# Mutating a minibinder against a Bacillota flavin reductase family protein

The target was a flavin reductase family protein from a Bacillota bacterium.

Target sequence: MLRALDHPYAYAQLVADRLKKGIMVVSVDQNGKPNVMAASWGFFGYQWSRPVYIVPVQPPRYTHGLIAQSGEFVISVQPESMDDDMLFSGACSGRDVDKFQARGLTPVAMPIPGFKTPGISGALLHLACRVIHTAGAKPLSPHTFFFGEIVGAYADALP

Starting binder: SSPSIEVVDLDDYIDIDYEDLKSDDPDDFNFFFFGDYLILFSNSGKALRIDIEDIEELKDEFAEENGDDNADLLDVMKDIFLKHADELLEEADS

All structures were computed, and every change in binding reflects a model's assessment of the predicted interface, not a measurement.

## Aspartate 11 to glutamate, aspartate 15 to methionine, leucine 21 to phenylalanine

In the starting binder, the first parent sequence, Asp11 formed a salt bridge with target Lys138, which Asp15 also touched. Binder Leu21 rested on target Phe147.

The mutant was a poorer predicted binder. Met15 reached target Trp41 and Leu140, and Phe21 kept Phe147, but Glu11 had no stable partner. The lost salt bridge may have contributed, as may looser packing at binder Phe32.

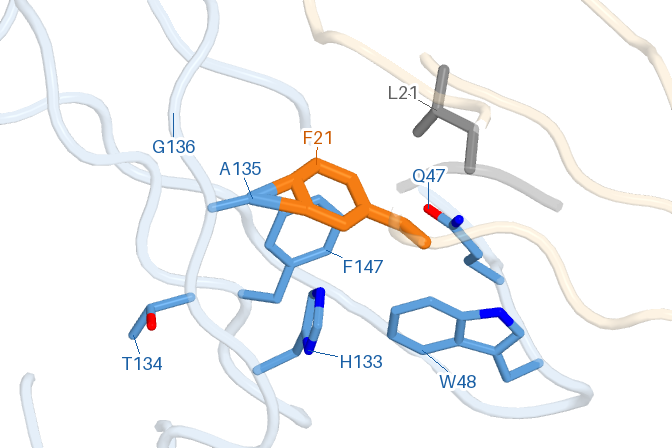
Leucine 21 to phenylalanine near target Gln47, Trp48 and Phe147, with the old side chain gray, the new one orange and target residues blue. These views use one predicted model apiece and draw its polar contacts as dashes; only those that persist from model to model count as bonds in the text.

## Isoleucine 16 to valine, aspartate 28 to glutamate, glycine 35 to alanine

Binder Ile16 sat among target Phe43, Ile54, Phe145 and Phe147. Asp28 hydrogen-bonded to target Ser49, and Gly35 grazed target Ala16 and Lys20.

Predicted binding weakened. Glu28 switched to target Trp48, and Ala35 remained peripheral. Val16, a carbon shorter, no longer reached Ile54 and perhaps underfilled this hydrophobic patch.

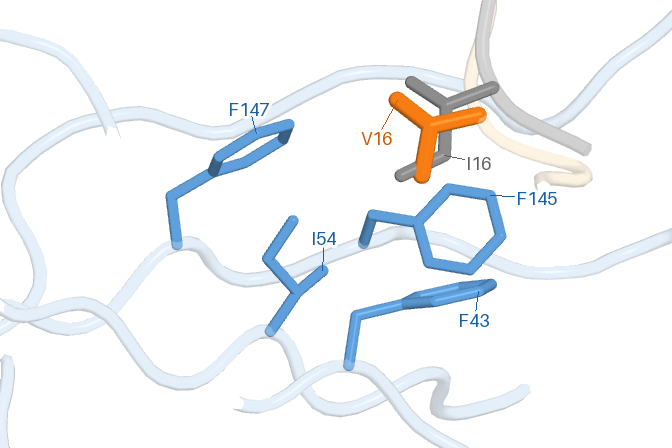
Isoleucine 16 to valine among target Phe43, Ile54, Phe145 and Phe147.

## Phenylalanine 34 to valine, isoleucine 39 to leucine, glutamate 91 to alanine

Binder Phe34 lay against target Phe43, while Ile39 and Glu91 had no lasting contact with the target.

This was a better predicted binder and became the parent sequence. Val34 still touched Phe43, and Leu39 and Ala91 stayed off the interface. Elsewhere, binder Asp20 gained a backbone hydrogen bond to target Gln47, and binder Asp72 met target His7. The binder may have settled differently, though no single mutation could be credited.

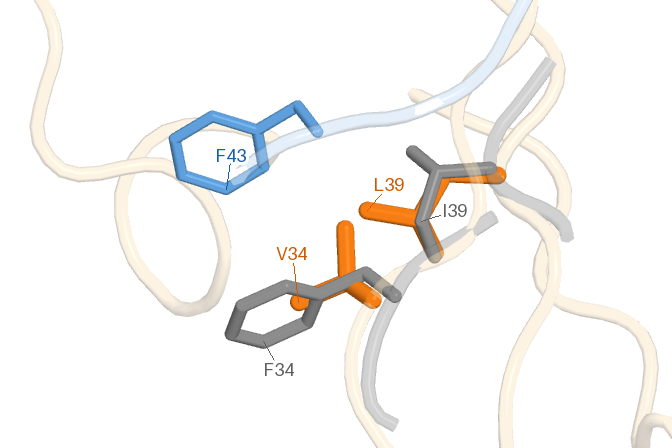
Phenylalanine 34 to valine and isoleucine 39 to leucine, with target Phe43.

## Phenylalanine 29 to tryptophan, phenylalanine 32 to isoleucine, isoleucine 55 to valine

Binder Phe29 touched target Tyr46, and Ile55 was off the interface. Phe32, on the binder's second strand, nestled among target Phe43, Phe44, Gly45, Gln47, Val52 and Ile54.

A much poorer predicted binder resulted. Trp29 kept Tyr46 and Val55 touched no target residue steadily, but Ile32 retained only Phe43. A short, branched side chain probably could not fill the ring's space.

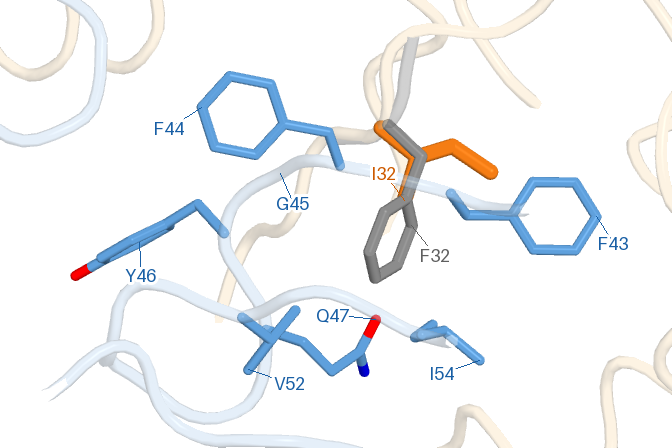
Phenylalanine 32 to isoleucine beside target Phe43 through Gln47, Val52 and Ile54.

## Isoleucine 14 to valine, aspartate 15 to glutamate, aspartate 28 to phenylalanine

Binder Ile14 leaned on target Phe43. In this parent, Asp15 only brushed the target around Lys138, and Asp28 brushed target Ser49.

Predicted binding fell sharply. Val14 kept Phe43, Glu15 reached target Trp41, and Phe28 found no partner. These small changes hardly explained the drop, although binder Phe32 also slipped off target Phe44 and Gly45.

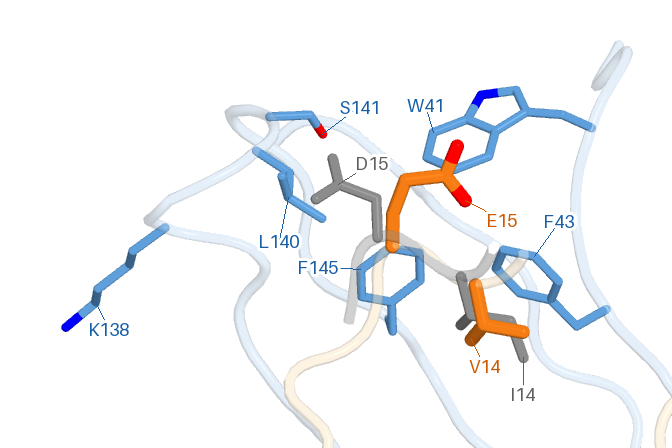
Aspartate 15 to glutamate and isoleucine 14 to valine near target Trp41, Phe43 and Lys138.

## Phenylalanine 31 to tyrosine, isoleucine 52 to glutamine, glutamate 56 to threonine

Binder Phe31 packed against target Tyr9, Gly45 and Tyr46, pairing its backbone with that of Tyr46. Ile52 touched target Gln13, while Glu56 made no steady contact.

The mutant was a poorer predicted binder. Tyr31 preserved the ring's contacts and Thr56 stayed clear, but Gln52 only skimmed Gln13. That loosening, or the loss of the binder's salt bridge to target Lys138, may have mattered.

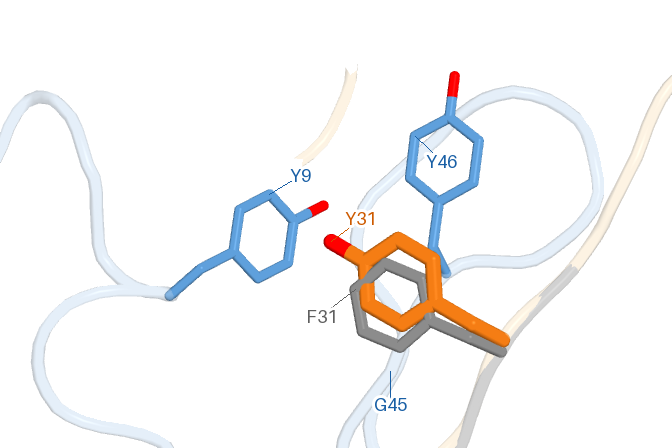
Phenylalanine 31 to tyrosine against target Tyr9, Gly45 and Tyr46.

## Isoleucine 16 to asparagine, aspartate 20 to serine, aspartate 72 to threonine

Binder Ile16 occupied the hydrophobic patch, Asp20 hydrogen-bonded to target His133 and touched Ala135, and Asp72 met target His7.

The model predicted poorer binding. Asn16 left the patch for target Trp41, Ser20 lost His133, and Thr72 lost His7. A polar amide was probably ill suited to burial there. Binder Leu21 moved onto target Phe43 and Ile54, perhaps compensating in part.

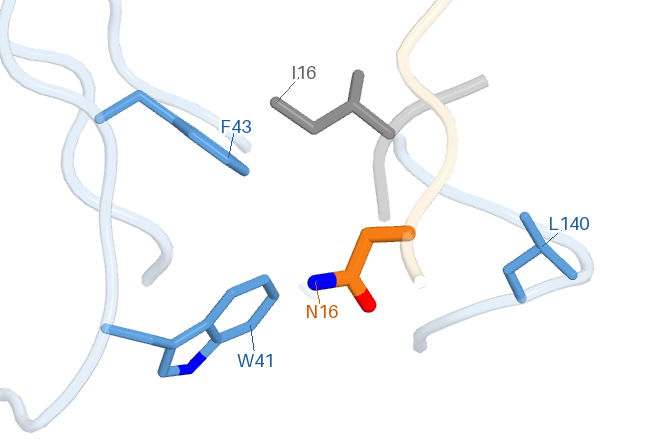
Isoleucine 16 to asparagine near target Trp41, Phe43 and Leu140, with the old binder laid onto the new pose.

## Isoleucine 16 to valine, phenylalanine 31 to isoleucine, phenylalanine 32 to tryptophan

Binder Ile16 and Phe32 shared target Phe43 and Ile54, while Phe31 lay across target Tyr9, Gly45 and Tyr46.

This mutant was a far poorer predicted binder. Val16 lost Phe43 and Ile54, and Ile31 held only Tyr46. Trp32 hydrogen-bonded to target Gln47 but lost target Phe44, Gly45 and Val52, suggesting that the larger ring fitted less well.

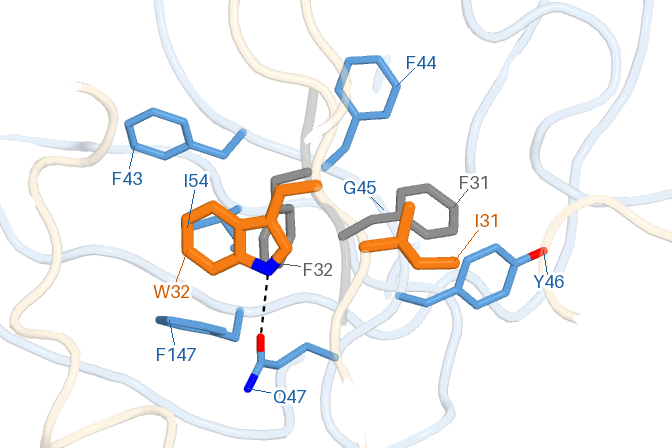
Phenylalanine 32 to tryptophan and phenylalanine 31 to isoleucine along target Phe43 through Gln47.

## Isoleucine 14 to leucine, serine 23 to isoleucine, valine 34 to tyrosine

Binder Ile14 and Val34 both touched target Phe43, and Ser23 grazed target Trp48.

Predicted binding declined. Leu14 and Tyr34 kept Phe43, and Ile23 packed against Trp48, so their own contacts offered no explanation. Elsewhere, binder Asn30 lost its hydrogen bond to the Trp48 backbone, and binder Asp72 left target His7.

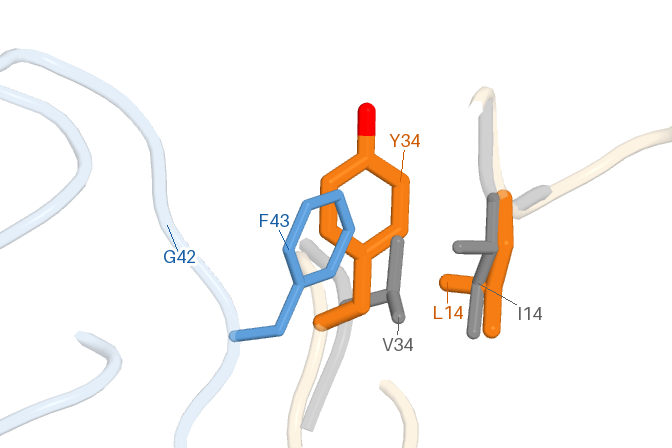
Isoleucine 14 to leucine and valine 34 to tyrosine beside target Gly42 and Phe43.

## Phenylalanine 32 to asparagine, aspartate 72 to leucine, leucine 73 to phenylalanine

Binder Phe32 filled its site beside target Val52 and Ile54. Asp72 touched target His7, and Leu73 touched target Tyr9.

The result was a much poorer predicted binder. Leu72 lost His7, which Phe73 picked up. Asn32 hydrogen-bonded to target Gln47 but packed only against Phe43. As with tryptophan, that bond apparently could not replace phenylalanine's close fit.

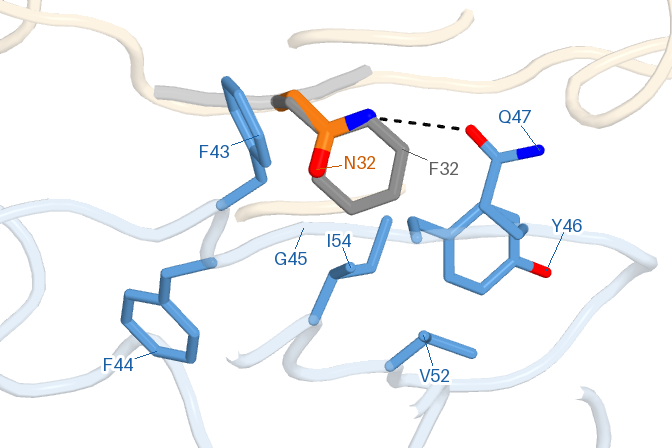
Phenylalanine 32 to asparagine beside target Phe43 through Gln47, Val52 and Ile54.

## Phenylalanine 31 to glutamine, aspartate 72 to glycine, leucine 74 to valine

Binder Phe31 and Leu74 both touched target Tyr46, with Phe31 also covering Tyr9 and Gly45. Asp72 lay against target His7.

Predicted binding dropped steeply. Gly72 lost His7, while Val74 touched both tyrosines. Gln31 kept the backbone pairing and hydrogen-bonded to Tyr9 but left Gly45. A flat ring probably suited the surface exposed by that glycine better than a flexible amide.

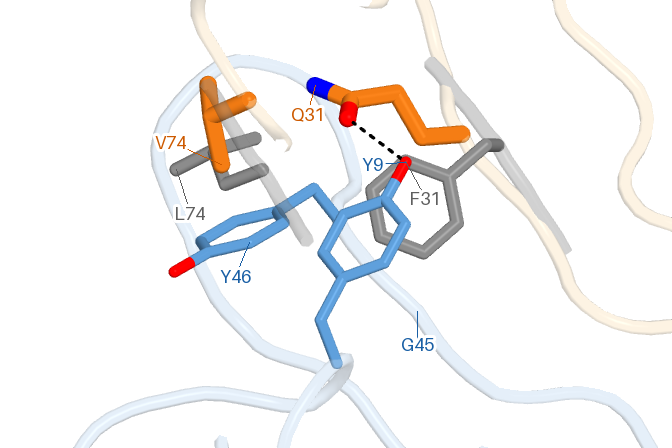
Phenylalanine 31 to glutamine and leucine 74 to valine near target Tyr9, Gly45 and Tyr46.

## Aspartate 17 to proline, phenylalanine 31 to leucine, leucine 73 to isoleucine

Binder Asp17 skimmed target Lys138, Phe31 covered target Tyr9, Gly45 and Tyr46, and Leu73 also met Tyr9.

The mutant was a far poorer predicted binder. Pro17 remained marginal and Ile73 kept Tyr9, but Leu31 retained only its backbone pairing. Hydrophobicity alone seemed insufficient at position 31, although the salt bridge to Lys138 also disappeared.

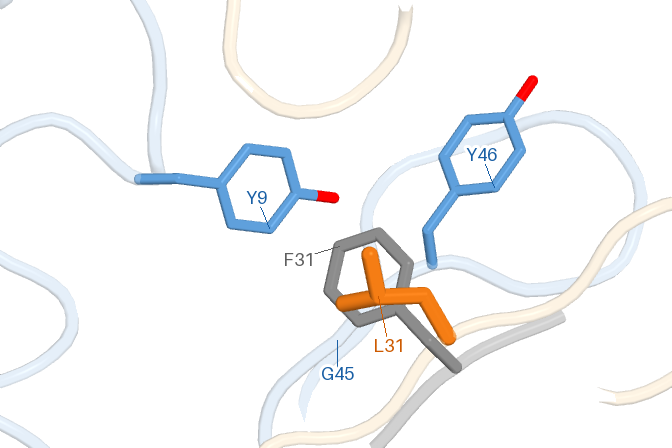
Phenylalanine 31 to leucine beside target Tyr9, Gly45 and Tyr46.

## Isoleucine 16 to arginine, aspartate 20 to tyrosine, aspartate 28 to glutamine

Binder Ile16 sat in the hydrophobic patch, Asp20 bonded to target His133 and Gln47, and Asp28 lightly touched target Ser49.

Predicted binding was far poorer, and the model could not place the binder reliably, so no new contacts could be read. Putting a charge in the patch and a bulky ring beside His133 were both plausible causes.

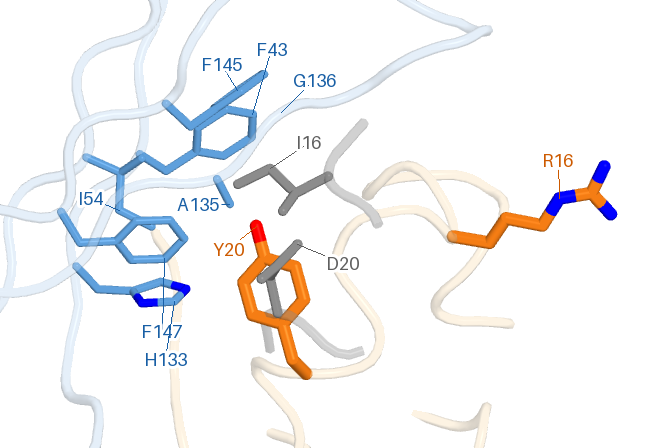
Aspartate 20 to tyrosine and isoleucine 16 to arginine, with target Phe43, Ile54, His133 and Phe147.

## Aspartate 15 to proline, isoleucine 52 to valine, leucine 74 to valine

Binder Asp15 made only glancing contact with target Phe43, Lys138, Ser141 and Phe145. Ile52 touched target Gln13, and Leu74 touched target Tyr46.

A better predicted binder emerged and became the parent sequence. Pro15 packed against target Trp41 and Phe43 and formed a backbone hydrogen bond with Lys138. Binder Val52 kept Gln13, and Val74 added target Tyr9. Proline may have stiffened the loop while offering the aromatics a nonpolar surface, but its effect was not isolated. That backbone bond and Val74 had each appeared in much poorer predicted binders too.

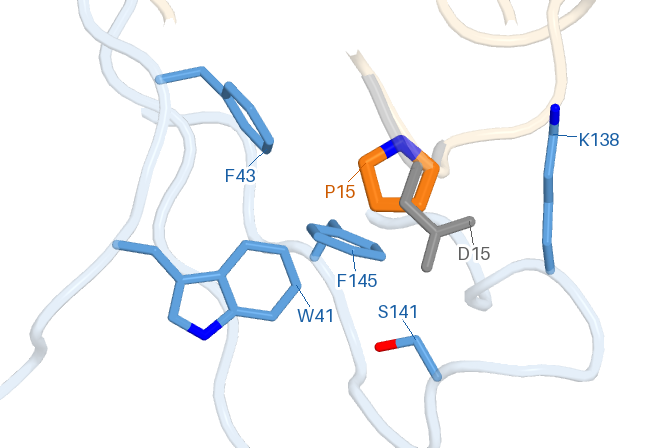
Aspartate 15 to proline near target Trp41, Phe43 and Lys138.

## Isoleucine 16 to phenylalanine, aspartate 20 to leucine, phenylalanine 31 to tryptophan

Binder Ile16 spanned the patch from target Phe43 to Phe147, Asp20 bonded to target His133 and Gln47, and Phe31 lay over target Gly45.

This was a much poorer predicted binder. Trp31 kept the old ring's contacts, but Phe16 lost Phe43 and Leu20 lost both hydrogen bonds. Binder Ile14, Leu21 and Phe29 also shed contacts, suggesting that the added bulk displaced the surrounding loops.

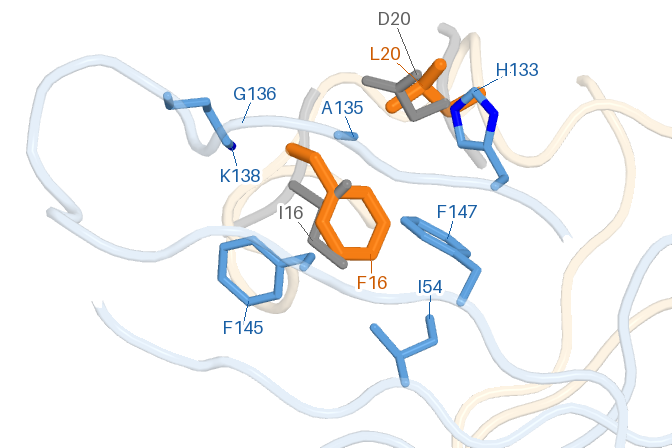
Isoleucine 16 to phenylalanine and aspartate 20 to leucine near target Ile54, His133, Phe145 and Phe147.

## Serine 23 to valine, aspartate 28 to threonine, asparagine 30 to glutamine

Binder Ser23 grazed target Trp48, Asp28 hydrogen-bonded to target Ser49 in this parent, and Asn30 rested on target Gln47.

Predicted binding weakened. Val23 packed against Trp48 and Gln30 hydrogen-bonded to Gln47, but Thr28 lost the Ser49 bond and binder Asp20 lost its bond to Gln47. Those losses may have outweighed the gains.

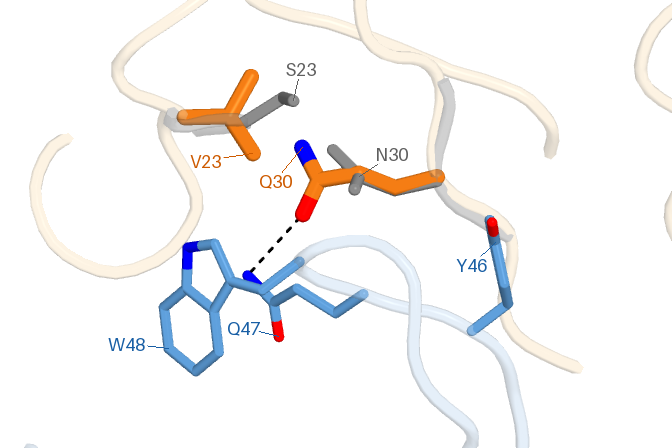
Asparagine 30 to glutamine and serine 23 to valine beside target Tyr46, Gln47 and Trp48.

## The final design

The best design carried Pro15, Val34, Leu39, Val52, Val74 and Ala91. It was a far better predicted binder than the start, with a confidently modelled interface.

Final binder: SSPSIEVVDLDDYIPIDYEDLKSDDPDDFNFFFVGDYLLLFSNSGKALRIDVEDIEELKDEFAEENGDDNADLVDVMKDIFLKHADELLEAADS

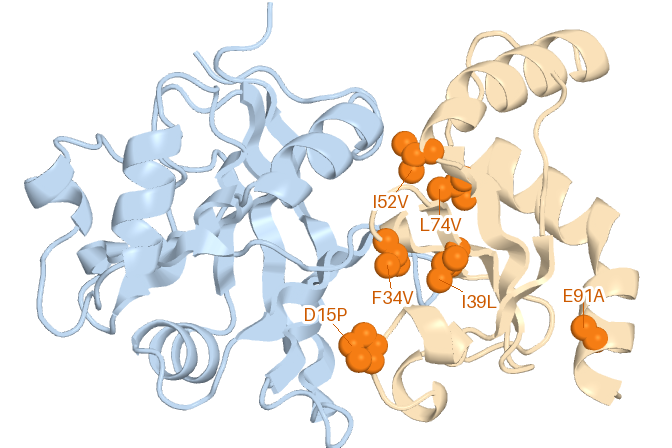
The final complex, with the target pale blue, the binder pale orange and the side chains that differ from the start as orange spheres.

## What the predictions favored

The predictions favored a binder strand pairing its backbone with target Phe44 and Tyr46 through Phe33 and Phe31. They favored phenylalanine at binder position 31, over target Tyr9 and Gly45, and at 32, reaching target Val52 and Ile54. Isoleucine at binder position 16 suited the patch of target Phe43, Ile54, Phe145 and Phe147. Every mutant altering position 16, 31 or 32 was a poorer predicted binder, though always with other mutations present.

Around this core, the predictions favored keeping binder Asp11 for target Lys138, Asp20 for His133 and Asp28 for Ser49. They also favored combinations that placed compact nonpolar residues at the binder's edges, including Pro15, Val34, Val52 and Val74. The changes to avoid were resizing the core side chains, making them polar, or giving up their packing for a hydrogen bond.